# A nanobody against a DUF6978 family protein

A helix-borne glutamate, flanked by aromatic side chains and near a loop methionine, marked the binding site on the target, a DUF6978 family protein from Weissella confusa. All structures and binding outcomes here were computed, and none came from experiment.

Target sequence: MDLGNLTPSEVDSLIKSAKTMQEKYPADMPMGKINDQFTLADNSYGVDYKFRRYRHPIDESRFSISIRIRENNNFLVRLDIQNGTHKNPDGQIIPQNHIHIYDNGGGEIKDAIARPMPNVFNGRISSIFEAIETFFVEYRVQVL

Starting nanobody: EVQLVESGGGLVQAGGSLRLSCVASGITLSNHYLAWYRQPPGNERDWVATIGLILTGYADSVKGRFTVSRDNAKNTLYLQMNSLEPEDTATYYCWDFRSKIWGQGTLVTVSS

A model of the two together, with the target as the first chain:
Amino acid sequence: MDLGNLTPSEVDSLIKSAKTMQEKYPADMPMGKINDQFTLADNSYGVDYKFRRYRHPIDESRFSISIRIRENNNFLVRLDIQNGTHKNPDGQIIPQNHIHIYDNGGGEIKDAIARPMPNVFNGRISSIFEAIETFFVEYRVQVL
Amino acid sequence: EVQLVESGGGLVQAGGSLRLSCVASGITLSNHYLAWYRQPPGNERDWVATIGLILTGYADSVKGRFTVSRDNAKNTLYLQMNSLEPEDTATYYCWDFRSKIWGQGTLVTVSS
């Protein structure tokens, strides 16, 4: 598996594979800015990741949740909430609240293509904490 | 009208137990991210416990003594409080992260 040039089938396999957080996931509910990251390990494929939580310091409805492949920093998946529209390389404008999944369609930039937010997130983006829970289920993140 | 109503508070001796309830009306809580907070007399509200779809968390001061749970059929959030200490004396509130609604609170007094 070439992590710098994943096929769609390999991306789907990595998305559906269990990823175990290596640190204790914090129990507290901070206000304001969130900008931290955690290490994930997938022992089935031998891939390590960085899980990042970001929430805007003033506008708590604006946040981003992502998994990057540790080896090359490419995004596997990134959810962006309340951070504007996205223009794909083909010119299509994707509405606010969208997801990026690893895609070679932007060449070396694997997160150049956005898609509409998956329906599983509907009603679950009022706070970053609700969105993270859905994100953990969808992308198989296991916390200790 | 959307409401959260806490109950089950009261006066209890140190070492005792109480179970708090938070009943929702006007909304369904079944997949909501919910929390218990408490406000000791003269102090700020402190986080106590959280329950979501898959995540459960506790403040260090209550870990091992308190258990958060929910009954979706009754649209109710629970907090089981065991081995109570005088420092647990507070008004306890439930919170819904989705609707951003607080309950009215229920007072717990732990005597030494």

Numbering ran sequentially along each chain, without an antibody scheme. In the starting model, the backbone of binder residues 53 to 55 in CDR2 hydrogen-bonded to that glutamate, target E133, while the framework lay against the target's A27–M29 loop. Each variant was compared with its parent, the best design up to that point.

## CDR contacts with the E130–E133 helix

Adding H32D/R98N to the binder was predicted to weaken binding. In CDR1, H32 had only grazed target R124 and E130. In CDR3, R98 had formed a salt bridge with E130 and a hydrogen bond to the G123 backbone. The variant had no reliable pose, so its contacts offered no explanation, and the starting design remained the parent.

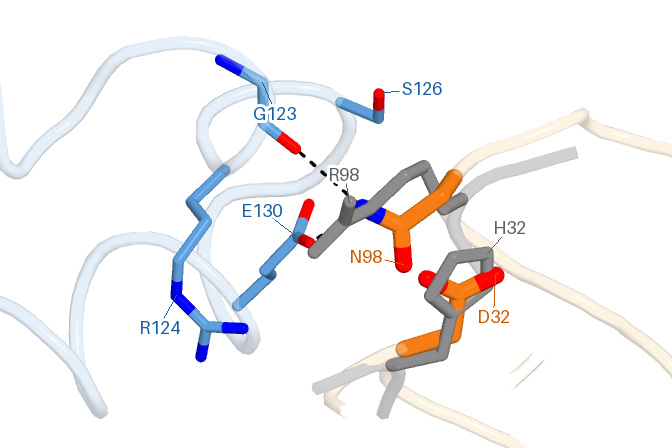
H32D/R98N near target G123, R124 and E130, with old side chains in gray, new ones in orange and target residues in blue. These views use one predicted model apiece and draw its polar contacts as dashes; the text counts only contacts that most of the models share.

Once Y33H/L53I was made, the modelled grip on the target was looser than the parent's. Binder Y33 had rested on target M29, F129, E130 and E133, and L53 had met E133 through both packing and a backbone hydrogen bond. Again no trustworthy pose emerged, and the pair was dropped.

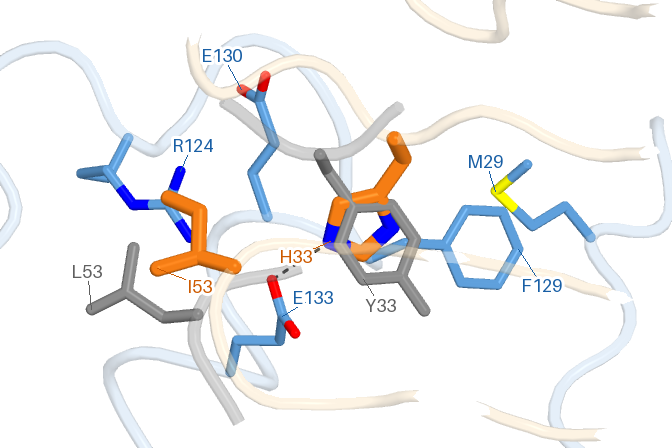
Y33H/L53I beside target M29, F129, E130 and E133.

## CDR3 beside M29, F129 and E130

F97T/R98T appeared to leave predicted affinity far higher. Binder T97 kept the phenylalanine's contact with target M29 but gave up F129. T98 replaced the salt bridge to E130 with a neutral hydrogen bond and no longer held a positive charge near target R124. Elsewhere, binder T50 gained a hydrogen bond to the target's A27 backbone, and W47 left M29. Shorter side chains and less repulsion may have let the nanobody seat better. This variant became the parent.

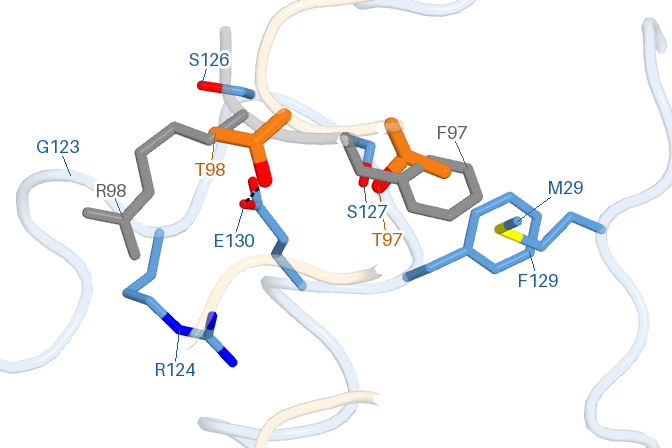
F97T/R98T near target M29, R124, F129 and E130.

Relative to the new parent, T28D/T97F seemed to disfavor complex formation in the model. Binder position 28 in CDR1 had no stable target contact as either residue. The restored F97 reached target S127 and F129 as well as M29, and W47 returned to M29, but the T50 bond to A27 disappeared. The variant was set aside.

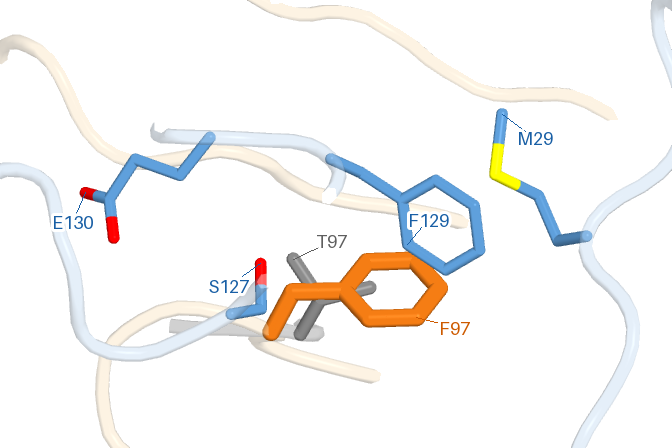
T97F beside target M29, S127 and F129.

Predicted engagement of the target by the L29I/T97F variant waned, and it too was discarded. Binder residue 29 made no lasting contact before or after. F97 again lay on target M29 and F129, with the same W47 gain and T50 loss. The repeated pattern suggested that a ring at 97 shifted the binder unfavorably, although T97F was never tested alone.

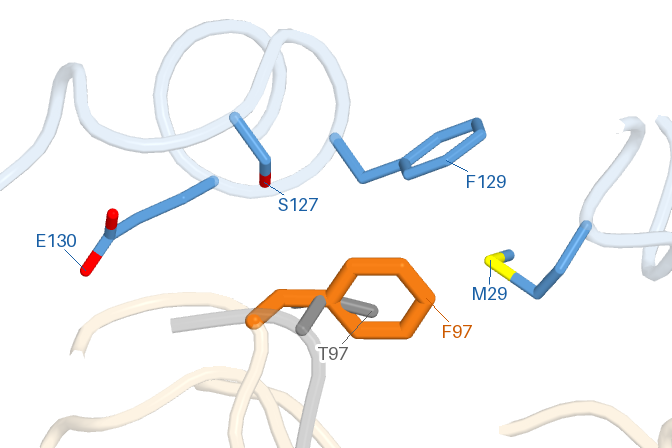
T97F with target M29, F129 and E130.

## CDR1 and CDR2 around E133

With Y33S/K100V, the binder likely ranked below the parent in computed binding. S33 traded the tyrosine's packing on target M29, F129 and E133 for a hydrogen bond to E133. Position 100 in CDR3 only brushed target S126 as either lysine or valine. Binder T50 picked up target M29 and W102 picked up target M31, but these gains evidently fell short, and the parent was kept.

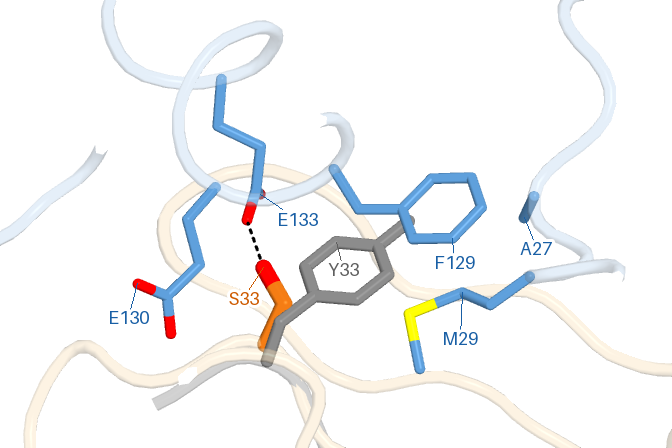
Y33S near target M29, F129 and E133.

Adding Y33S/L55I was predicted to tighten binding. S33 again hydrogen-bonded to target E133, the T50 and W102 contacts recurred, and binder T97 gained a hydrogen bond to target S127. I55 kept the leucine's contacts with target Y25 and E133 while also reaching A27 and F136. Since Y33S appeared in both this variant and the last, the difference pointed to a better fit of the β-branched isoleucine, to keeping K100, or to both. Both substitutions were carried forward.

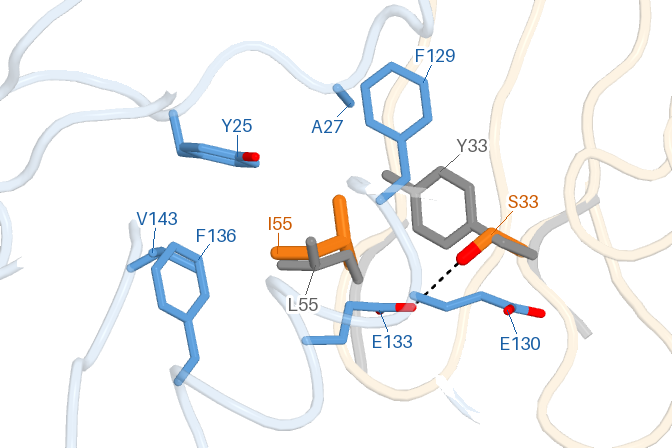
Y33S/L55I among target Y25, A27, E133 and F136.

Once S33H/L53I was made, the binder was expected to hold the target more tightly, and it became the parent. H33 kept a hydrogen bond to target E133 and added packing on F129, E130 and E133, so the imidazole plausibly combined serine's polarity with some of tyrosine's coverage. I53 contacted E133 just as leucine had. Binder T98 gained a backbone hydrogen bond to target S126, while the Y37–M29 and T97–S127 hydrogen bonds and T50's packing on M29 were lost. The same H33/I53 pair had fared poorly in the starting design, so its value apparently depended on the intervening changes at 55, 97 and 98.

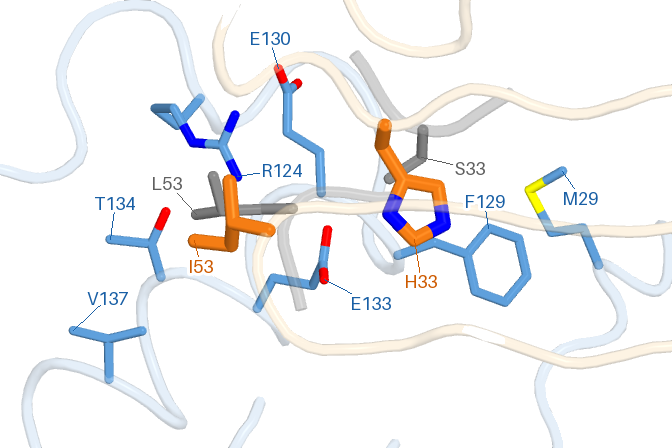
S33H/L53I against target F129, E130 and E133.

## The rim, from A27 to R124

T50G/K100T appeared to leave computed affinity far lower. Binder T50 in CDR2 had hydrogen-bonded to the target's A27 backbone, whereas glycine merely skimmed M29. K100 in this parent packed on target S126 and bonded to its backbone, which the shorter threonine hardly reached. Losing polar anchors on separate loops probably accounted for the drop, and neither substitution was kept.

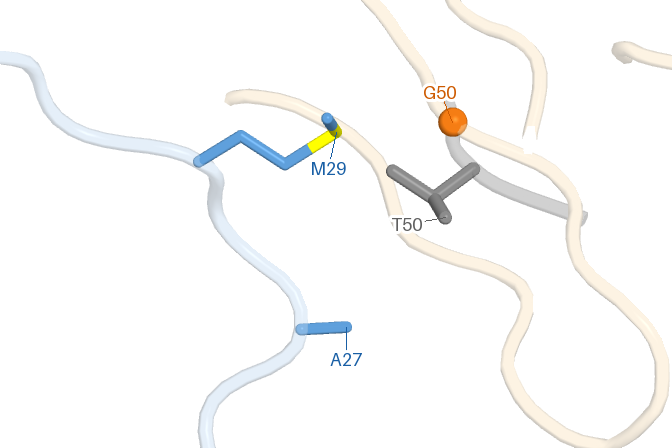
T50G beside target A27 and M29.

Relative to the parent, N31G/I54V seemed to favor the modelled complex. Binder residue 31 in CDR1 bonded to target R124 through its backbone, and glycine preserved that link. V54 kept the backbone bond to target E133 and the packing on F136, but lost V137. No new contact explained the gain. This variant became the parent.

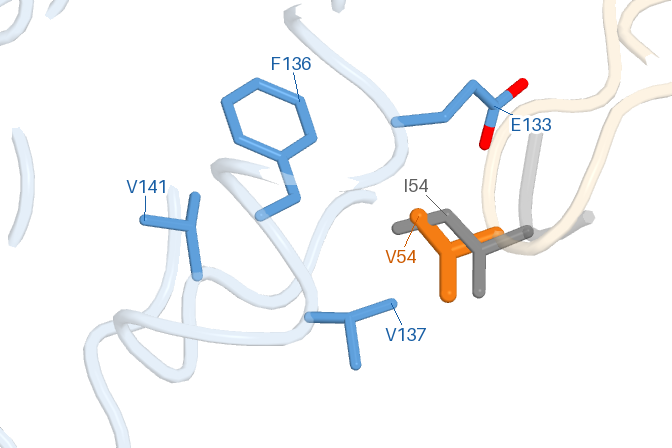
I54V near target E133, F136 and V137.

Predicted engagement by the G31R/T97N variant persisted essentially unchanged, so the parent stayed. R31 lost the backbone bond to target R124 and brought a like charge close to it. N97 still touched target M29 and added a hydrogen bond to S127. Binder H33 left target E130, and both T98 and K100 lost their bonds to S126. The new polar contact may have offset these losses, but the contacts did not fully explain the tie.

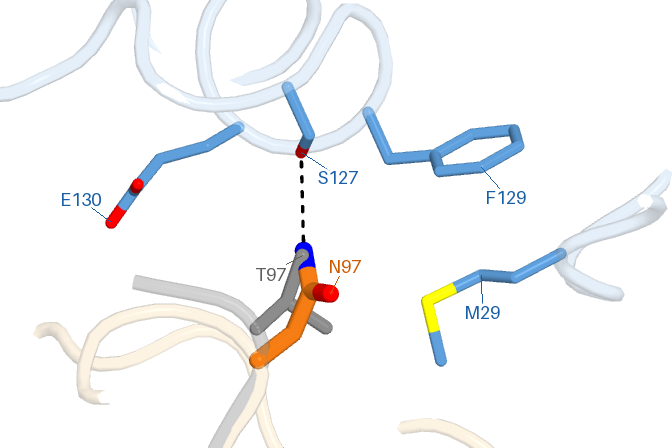
T97N beside target M29, S127 and F129.

## Packing around F129, E133 and F136

With I53M/T97L, the binder likely fell below the parent in predicted binding. M53 met target E133 as isoleucine had. L97 left target M29 for S127 and F129, while binder H33 lost its packing on F129 and E130, and T98 lost its bond to S126. The bulkier leucine may have crowded the histidine away from F129. The pair was not retained.

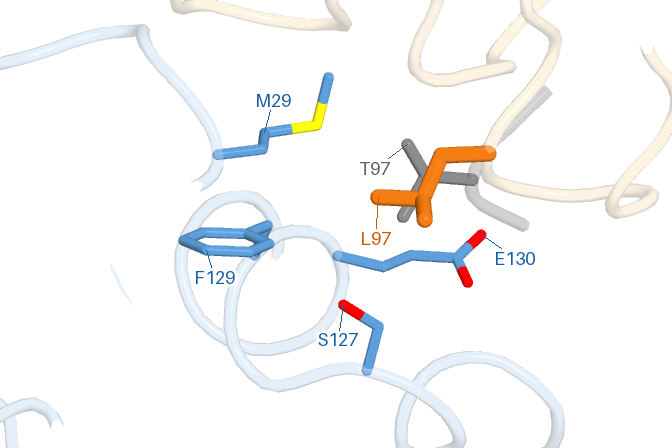
T97L near target M29, S127 and F129.

Adding H33F/G57S was predicted to make binding far weaker, and the parent stood. Binder H33 had packed across target M29, F129, E130 and E133 and hydrogen-bonded to E133, a bond a phenyl ring cannot make. G57 in CDR2 had only just reached target A27. Without a dependable pose, the cause remained uncertain.

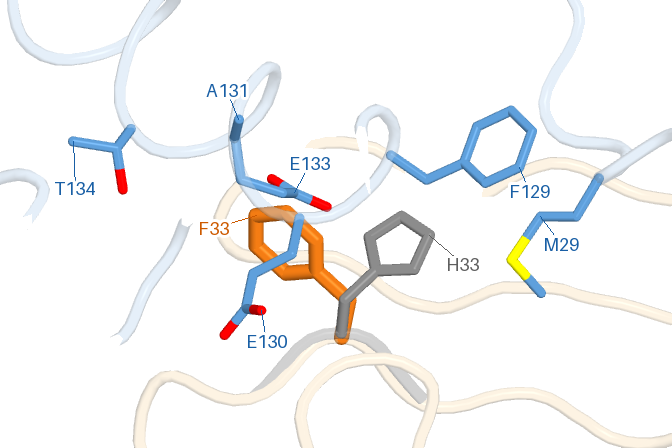
H33F laid onto the parent's pose, with target M29, F129, E130 and E133.

Once I55F/T97K was made, the computed grip was far looser, and the variant was discarded. Binder I55 had nestled among target Y25, A27, E133 and F136, and T97 had touched M29. Phenylalanine may have been too large for the first spot, or lysine too long and charged for the second, but there was no credible pose to show either.

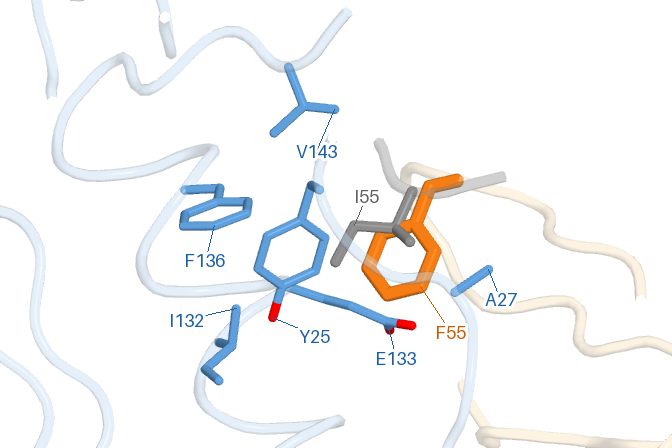
I55F among target Y25, A27, E133 and F136.

G31D/I55L appeared to leave predicted affinity far lower and was not carried forward. D31 kept the backbone bond to target R124 but formed no salt bridge with it. L55 retained target Y25 and E133 and lost A27 and F136, the very contacts isoleucine had added, while binder V54 gained packing on E133. This supported a preference for isoleucine at 55, though the aspartate could have contributed.

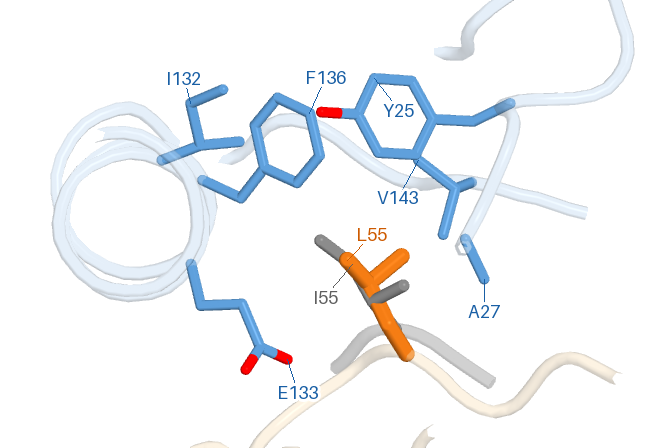
I55L beside target Y25, A27, E133 and F136.

Relative to the parent, H33K/T98I seemed to strongly disfavor the modelled complex, and the parent was kept. K33 formed a salt bridge with target E133 and a backbone hydrogen bond to E130, but no longer packed on E130. I98 lay against target R124 and E130 without the threonine's bonds to E130 and S126. New contacts from binder V54 to E133 and T97 to E130 did not compensate. A nonpolar side chain among charged residues may have cost more than the salt bridge returned.

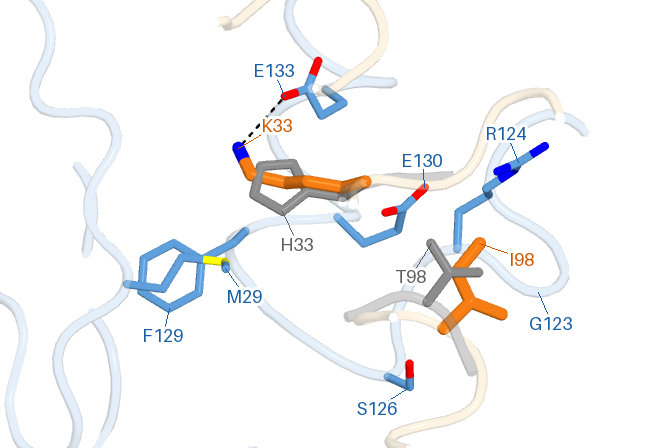
H33K/T98I near target R124, S126, E130 and E133.

## The whole interface

The best design carried N31G/Y33H/L53I/I54V/L55I/F97T/R98T. It had a confidently modelled interface and was predicted to bind far better than the starting nanobody.

Final nanobody: EVQLVESGGGLVQAGGSLRLSCVASGITLSGHHLAWYRQPPGNERDWVATIGIVITGYADSVKGRFTVSRDNAKNTLYLQMNSLEPEDTATYYCWDTTSKIWGQGTLVTVSS

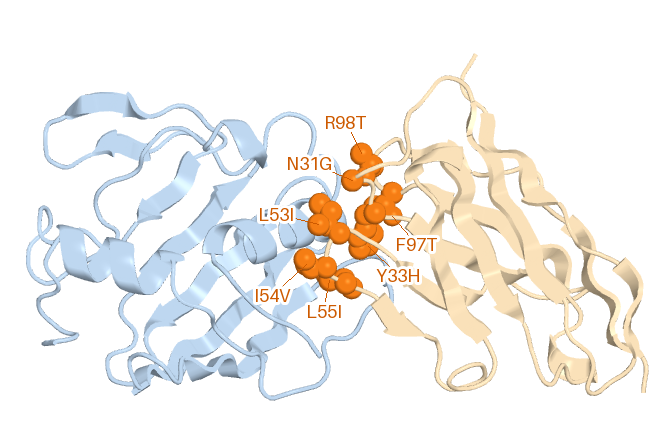
The final complex, with the target in pale blue, the binder in pale orange and side chains that differ from the start as orange spheres.

The predictions favored a binder built around target E133, with backbone hydrogen bonds from binder residues 53 to 55 and a histidine at 33 that both bonded to it and packed on M29, F129 and E130. They favored compact β-branched side chains along CDR2, especially isoleucine at 55 between target Y25, A27 and F136. In CDR3 they favored a small polar residue at 97 beside target M29, and threonine at 98 bonding to E130. Binder T50 and K100 anchored the rim to the backbones of target A27 and S126, glycine sufficed at 31, and framework Y37 and W47 covered the A27–M29 loop.

The predictions argued against bulky residues at 97, leucine or phenylalanine at 55, and removing the hydrogen-bonding groups at 50 or 98. Salt bridges to the target's glutamates brought no evident advantage over short neutral partners. Because substitutions always came in pairs, these preferences remained inferences, and at least one pair depended on its surroundings.